Scientist: Our binder covers a surface made mostly of loops on arginase from Bacillales.

The target sequence is: MESTADSGISLLNFDGTLQKQASLQTYPAEWIDFSDLSGCRGYCTGESLRKIRSRLRSRKHRRVTLIGPGNYHYVTYVLLSEIRQPFSLVLFDHHTDLAMGDGSPYLSCGSWVSCALETLPLLERVIIIGANVPAAGGAAEWPDKVSVIPERDVRRMTAEMIARTVRALAPGLPLYISVDKDVLGPDHAATDWDQGSMSLRQLLDVIRELKRTRPLAGADICGEMPLGPIDLLSGERLRHLKKNERANKAIVDALLAG

The starting 79-residue minibinder is: MPEAVRKFFEKYGYKNLKKKEKSINKKAKKYGVDLNDPKILDFFMNMLEESERGGYSDPVSDEDLEEIFLVLKEIAEKQ

Predicted complex (target, then binder):
Amino acid sequence: MESTADSGISLLNFDGTLQKQASLQTYPAEWIDFSDLSGCRGYCTGESLRKIRSRLRSRKHRRVTLIGPGNYHYVTYVLLSEIRQPFSLVLFDHHTDLAMGDGSPYLSCGSWVSCALETLPLLERVIIIGANVPAAGGAAEWPDKVSVIPERDVRRMTAEMIARTVRALAPGLPLYISVDKDVLGPDHAATDWDQGSMSLRQLLDVIRELKRTRPLAGADICGEMPLGPIDLLSGERLRHLKKNERANKAIVDALLAG
Amino acid sequence: MPEAVRKFFEKYGYKNLKKKEKSINKKAKKYGVDLNDPKILDFFMNMLEESERGGYSDPVSDEDLEEIFLVLKEIAEKQ
Repeated sequence: MESTADSGISLLNFDGTLQKQASLQTYPAEWIDFSDLSGCRGYCTGESLRKIRSRLRSRKHRRVTLIGPGNYHYVTYVLLSEIRQPFSLVLFDHHTDLAMGDGSPYLSCGSWVSCALETLPLLERVIIIGANVPAAGGAAEWPDKVSVIPERDVRRMTAEMIARTVRALAPGLPLYISVDKDVLGPDHAATDWDQGSMSLRQLLDVIRELKRTRPLAGADICGEMPLGPIDLLSGERLRHLKKNERANKAIVDALLAG
Repeated sequence: MPEAVRKFFEKYGYKNLKKKEKSINKKAKKYGVDLNDPKILDFFMNMLEESERGGYSDPVSDEDLEEIFLVLKEIAEKQ
């Protein structure tokens, strides 16, 4: 059973994007700084991976991690590698992140699921929800471990139907939940990747349904619009920031509840 | 710059191919990466497809290329 005493979150700083969302500090929160690293935006060198793993090891808040921009989604791989019991991954993502398939030679925001399947023997199942793929095509490299509920099917499903499908596809093990906000429609989040069509309410309801019956092994959130100082003068960019902040708080609340 | 790389940027509508080619060749030299090695080229093409950002002005920025080449350097050094 995961620690139930931890009510806080870990906030990762790669580029200052999450620091602009001041309401995230209404939780007990710990910042972990990576703004000094190179070779880590989108693609992670072995040197940067070692530094990221090292700095994450001593964090106090392990239940929910906010990663920041989707360019750093590969940090989920590091978080999964810390789990010492069999578990399944539920990934809300407009992309499968299965680039290079089996034998991936690098860690990236597009390859990290392949890396996890190749190297983490305790990862029993991966269920990807909301990806823009044909229903039959998204899991060809790992037919016994990977299942995809594609975006077109998600649009026709209730949260209960999605949760029931996850239950049927995965064993009764703890779940790790990773949310890339690019799974959401543009009314609900704004990221620097192409957006899906899931509503925030649908996402939250699926999370709540999954938590009713499964302990969490951990959770993380990514998907942002990186902002430079000049972007804060743009009304559109400020609306993106506020939209993402609202979504982050709602997702954190759902993940921490109970 | 290999033909596959040129075709990638043409596919997404990028019009400054000579400038992009110069940037890519400079980075390949800077990091000691041989894009004529078929394995290295295959990794590079996959990274380009992963990085693509909607094509018509600059589907993979020079900043993105810098990050890609840092990883390609590491891969090449392990050979």

How do they meet?

Colleague: The binder's third and fourth helices lie across the target's Tyr43, Met100, Pro105 and Tyr106, while acidic binder side chains surround the target's Arg41. All structures and outcomes here are computed, with no experimental measurement behind them.

Scientist: Each candidate modifies the working design, our best so far. Does E67N with I68K weaken the hold on the target?

Colleague: Yes, the predicted hold is far weaker. In the binder's fourth helix, Glu67 hydrogen-bonds to the backbone of target Gly39, Cys40 and Arg41, and Ile68 rests against target Tyr43. The swaps shorten one side chain and charge the other, but the candidate has no reliable placement to show which matters.

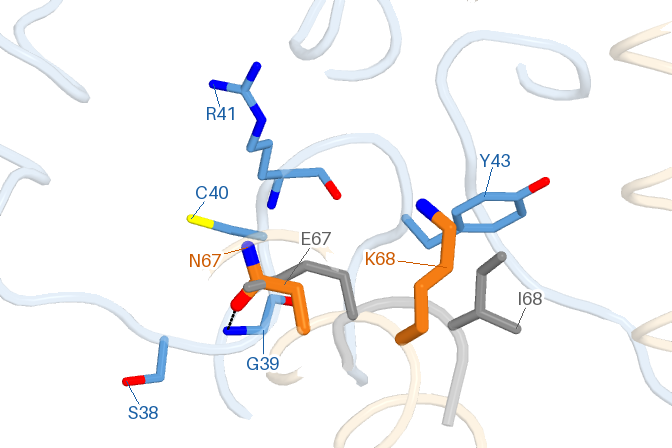
E67N and I68K near target Gly39, Arg41 and Tyr43, with old side chains gray, new ones orange and target residues blue. These views use one predicted model apiece and draw its polar contacts as dashes; the text follows the consensus of the predictions, so the two can differ.

Scientist: Characterise the effect of F43M, G54L and I68K together.

Colleague: Strongly favourable for predicted binding, so this becomes the working design. In the binder's third helix, Gly54 has no lasting contact, whereas Leu54 nestles against target His95, Gly110 and Trp193, its backbone hydrogen-bonding to His95. Binder Met43 meets target Pro105 and Tyr106 instead of Met100 and Pro105, and binder Lys68 still touches target Tyr43. Covering more surface plausibly helps, though no swap is isolated.

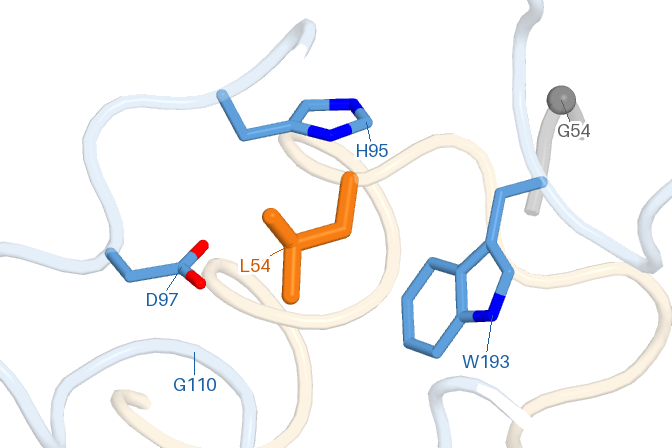
G54L near target His95, Gly110 and Trp193, with the old binder laid onto the new pose.

Scientist: Would adopting E50H with E74L improve our hit?

Colleague: No, a large predicted setback, with no dependable binding position. Binder Glu50 hydrogen-bonds to target Ser108, and binder Glu74 to the backbone of target Gly46 and Glu47. Histidine changes the charge and geometry, and leucine's side chain cannot hydrogen-bond, so either could contribute.

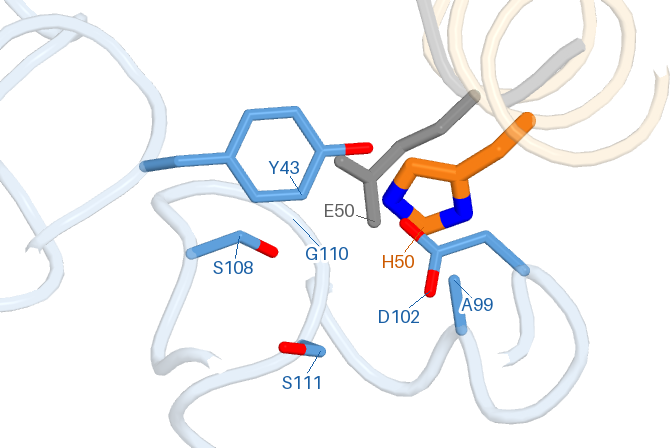
E50H near target Tyr43, Ser108 and Gly110.

Scientist: Do L54A, G55S and E67Q reduce the hold?

Colleague: Yes, the expected hold drops sharply, and the placement is uncertain. Alanine lacks binder Leu54's reach toward target His95 and Trp193. Serine may restrict the binder's loop beside target Asp194, and glutamine removes a negative charge near target Arg41.

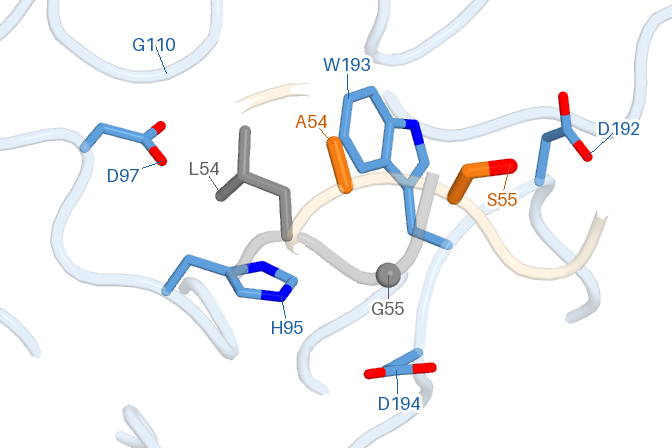
L54A and G55S laid onto the earlier pose, near target His95, Trp193 and Asp194.

Scientist: How would you characterise E67A with E74D?

Colleague: Neutral: predicted binding is about the same, so neither is kept. Binder Ala67 still touches target Gly39 through Arg41 without the hydrogen bonds, and binder Asp74 only grazes target Thr45 and Gly46. Both glutamates seem dispensable here, perhaps offset by new bonds, including binder Glu50 to target Tyr43.

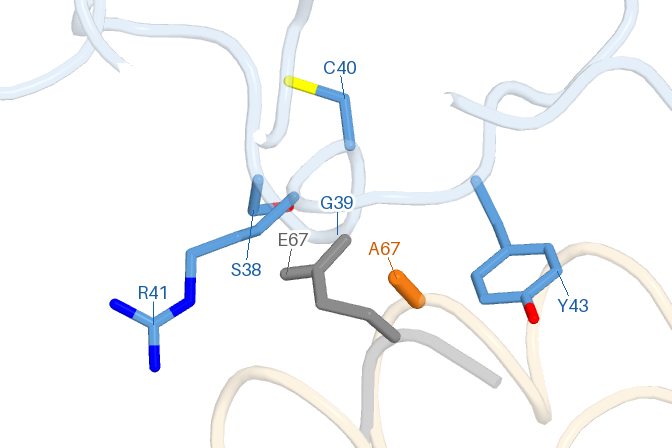
E67A near target Gly39, Cys40 and Arg41.

Scientist: Would E50I, E63T and E74D improve on the working design?

Colleague: No, a major computed setback, without a trustworthy pose. Isoleucine cannot replace binder Glu50's bond to target Ser108, nor threonine binder Glu63's salt bridge to target Arg41. Since the previous candidate tolerates E74D, those two are likelier causes.

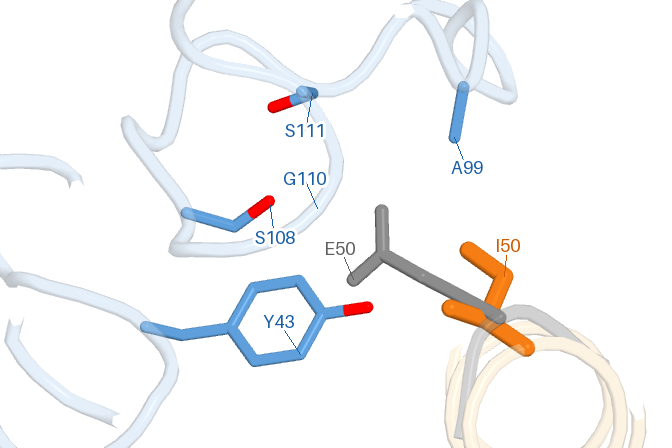
E50I near target Tyr43, Ser108 and Gly110.

Scientist: Does M47W with E50L loosen the hold?

Colleague: Yes, greatly, in the prediction, and no clear pose emerges. Binder Met47, in the third helix, fits against target Tyr43 and Tyr106. Tryptophan may crowd those rings, while leucine again removes the binder's hydrogen-bonding group facing target Ser108.

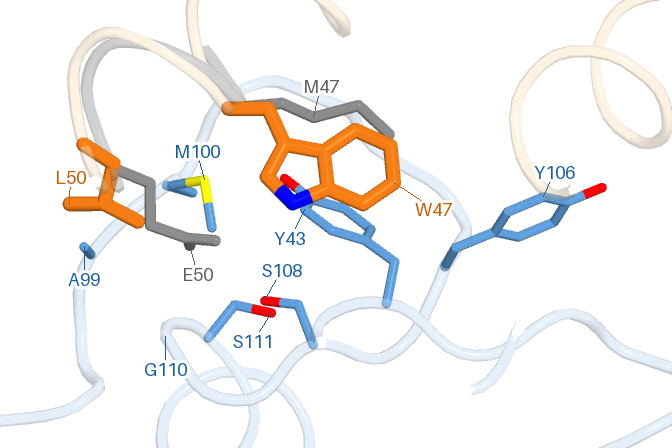
E50L and M47W near target Tyr43, Tyr106 and Ser108.

Scientist: Describe the effect of M47Y with D64R.

Colleague: Very unfavourable: modelled binding suffers and the placement is unresolved. A rigid ring replaces the binder's flexible Met47 against the target tyrosines, and binder Asp64's salt bridge to target Arg41 gives way to possible repulsion. Either could be responsible.

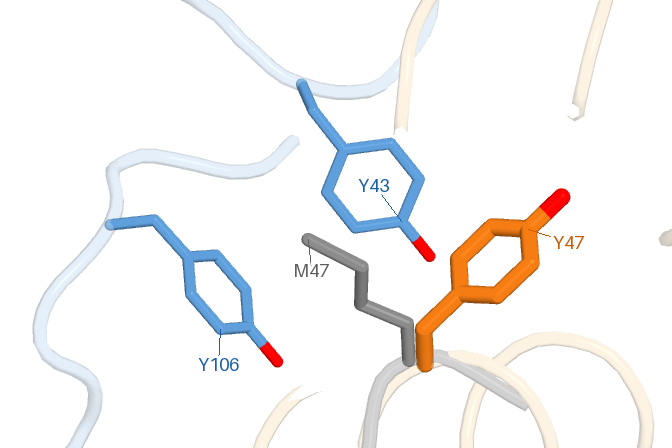
M47Y laid onto the earlier pose, near target Tyr43 and Tyr106.

Scientist: Would moving to R53P, S57L and E74A improve our hit?

Colleague: No, a large predicted step backward, with no credible pose. Binder Arg53 bonds to the backbone of target Leu98 and Gly110; proline cannot replace that and may distort the third helix. Alanine also forfeits binder Glu74's backbone partners on the target, while binder Ser57 has no steady contact to lose.

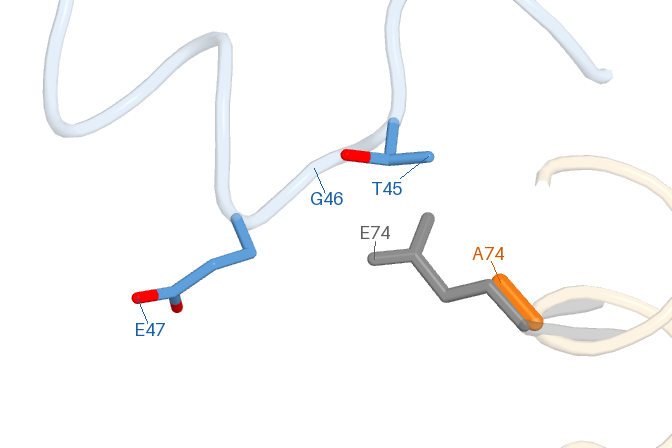
E74A laid onto the earlier pose, near target Thr45, Gly46 and Glu47.

Scientist: Does S51D with L70M reduce the hold?

Colleague: No, the predicted hold becomes firmer, and both swaps carry forward. Binder Ser51 only brushes target Tyr43, whereas Asp51 presses against it and hydrogen-bonds. Binder Met70 keeps leucine's contact with target Gly39 and adds Ser38. The backbone of binder Leu54 and Gly55 also gains bonds to target Asp194's backbone, although binder Arg53 loses its bonds. Either swap might drive the gain.

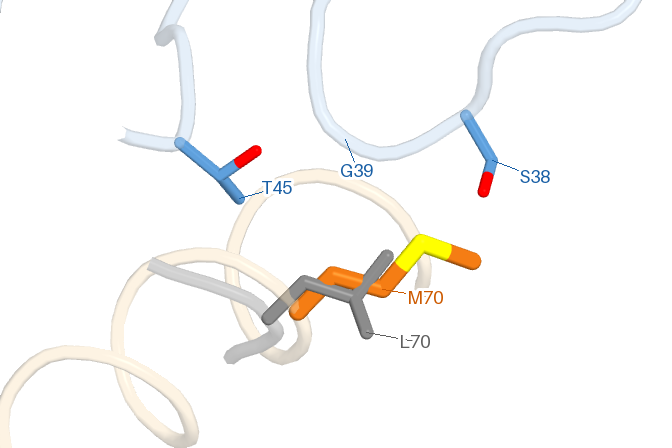
L70M near target Ser38, Gly39 and Thr45.

Scientist: Characterise L54H with E67S.

Colleague: Favourable: computed binding improves, and both join the working design. Binder His54 keeps leucine's contacts with target His95 and Trp193, though not Gly110; its ring may suit those aromatic neighbours. Binder Ser67 retains bonds to the backbone of target Cys40 and Arg41, but not Gly39. Binder Tyr56 gains contact with target Asn71, while binder Glu63 loses its salt bridge. These mixed changes don't clearly explain the gain.

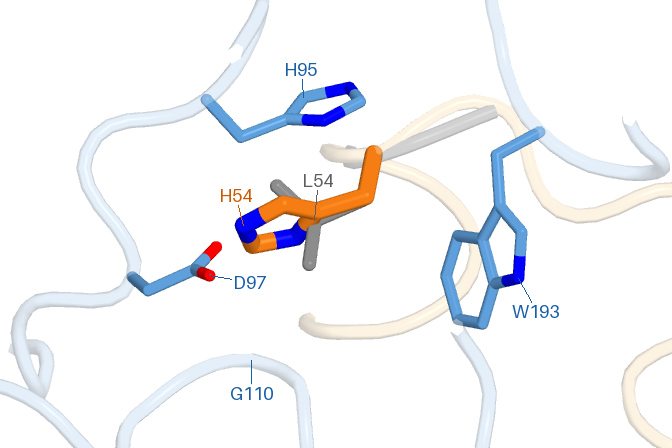
L54H near target His95, Gly110 and Trp193.

Scientist: Would E50D with S67W be an improvement?

Colleague: No, a severe predicted setback, and the binder cannot be placed reliably. Aspartate keeps binder Glu50's charge but may fall short of target Tyr43 and Ser108. Tryptophan may be too bulky where binder Ser67 hugs the target backbone.

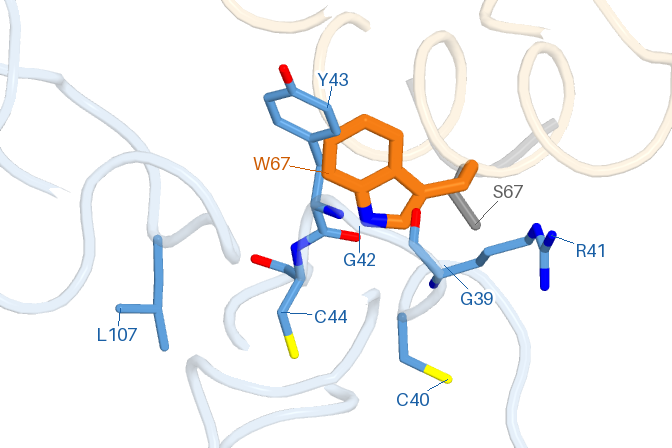
S67W laid onto the earlier pose, near target Gly39, Cys40 and Arg41.

Scientist: Does E63D with E74N weaken the hold?

Colleague: Yes, the modelled hold is reduced. Binder Glu63 lies against target Arg41, which the shorter Asp63 hardly reaches. Binder Asn74 still touches target Thr45 but loses the bonds to Gly46 and Glu47. Given the earlier tolerance of E74D, those lost bonds may not be the whole explanation.

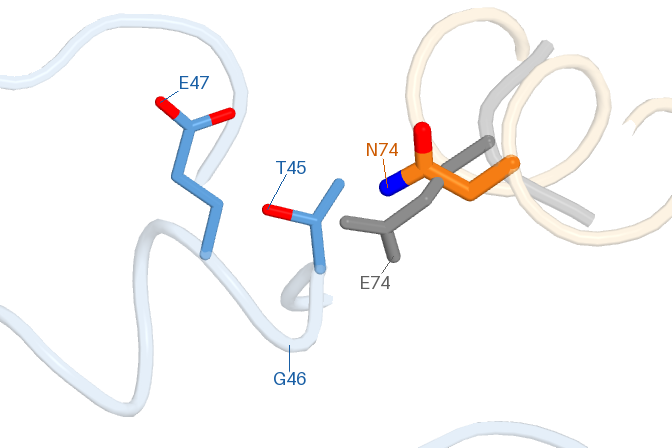
E74N near target Thr45, Gly46 and Glu47.

Scientist: What is the effect of Y56K with S57L?

Colleague: Unfavourable: predicted binding suffers. In the binder's loop, Tyr56 hydrogen-bonds to target Arg41 and Asn71. Lysine trades those bonds for a salt bridge to target Asp192, bringing positive charge near Arg41. Binder Leu57 keeps serine's backbone bond to target Asp192 and adds packing there and on Trp193, apparently without compensating.

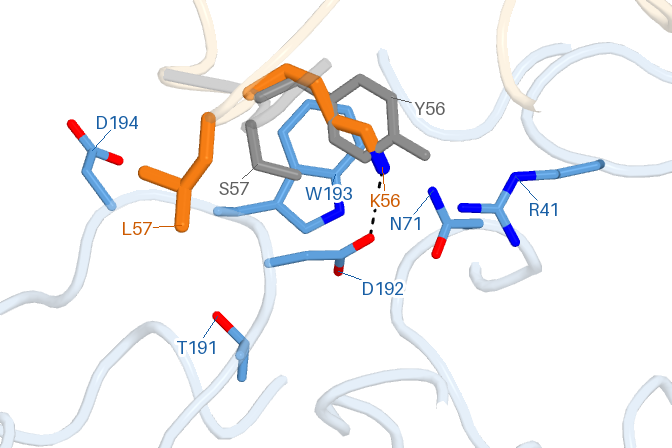
Y56K and S57L near target Arg41, Asn71, Asp192 and Trp193.

Scientist: Would taking V71A with I75M improve our hit?

Colleague: No, a predicted setback. In the binder's fourth helix, Val71 fits against target Tyr43, Cys44, Thr45 and Tyr106, whereas alanine merely skims Tyr43 and Thr45. Binder Met75 keeps isoleucine's contact with target Pro105 but loses Tyr106. Binder Glu50's hydrogen bonds also disappear, suggesting this packing supports them.

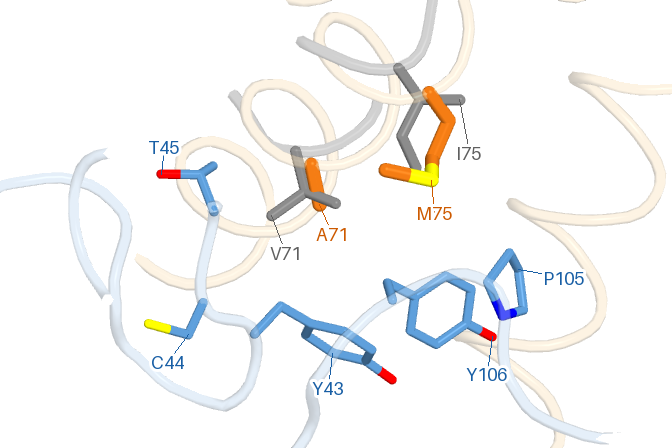
V71A and I75M near target Tyr43, Thr45, Pro105 and Tyr106.

Scientist: Which design is best overall?

Colleague: The one carrying F43M, S51D, G54H, E67S, I68K and L70M relative to the start. Its predicted binding is far better, and its interface is confidently modelled.

Its sequence is: MPEAVRKFFEKYGYKNLKKKEKSINKKAKKYGVDLNDPKILDMFMNMLEEDERHGYSDPVSDEDLESKFMVLKEIAEKQ

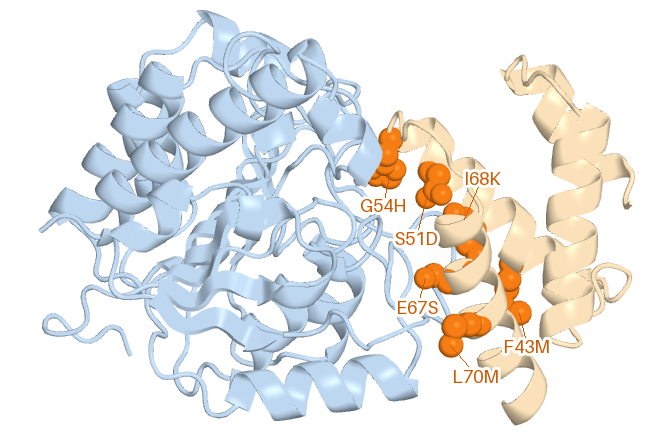
The final complex, with the target pale blue, the binder pale orange and side chains that differ from the start as orange spheres.

Scientist: What does this target want from a binder?

Colleague: The predictions favour surrounding target Tyr43 and Tyr106 with hydrophobic binder residues Met47, Val71 and Ile75, with binder Glu50 and Asp51 supplying hydrogen bonds to Tyr43. They favour histidine or leucine at binder position 54 against target His95 and Trp193, and binder Tyr56 and acidic Asp64 beside target Arg41. Binder position 67 accommodates glutamate, alanine or serine, while binder Met70 and Glu74 cover the target near Ser38 and Thr45.

Because the swaps come in groups, individual rules remain inferences. Still, the predictions argue against replacing binder Glu50, placing bulky rings at binder positions 47 or 67, proline at 53 or positive charge at 56 or 64, and shrinking 54 or 71.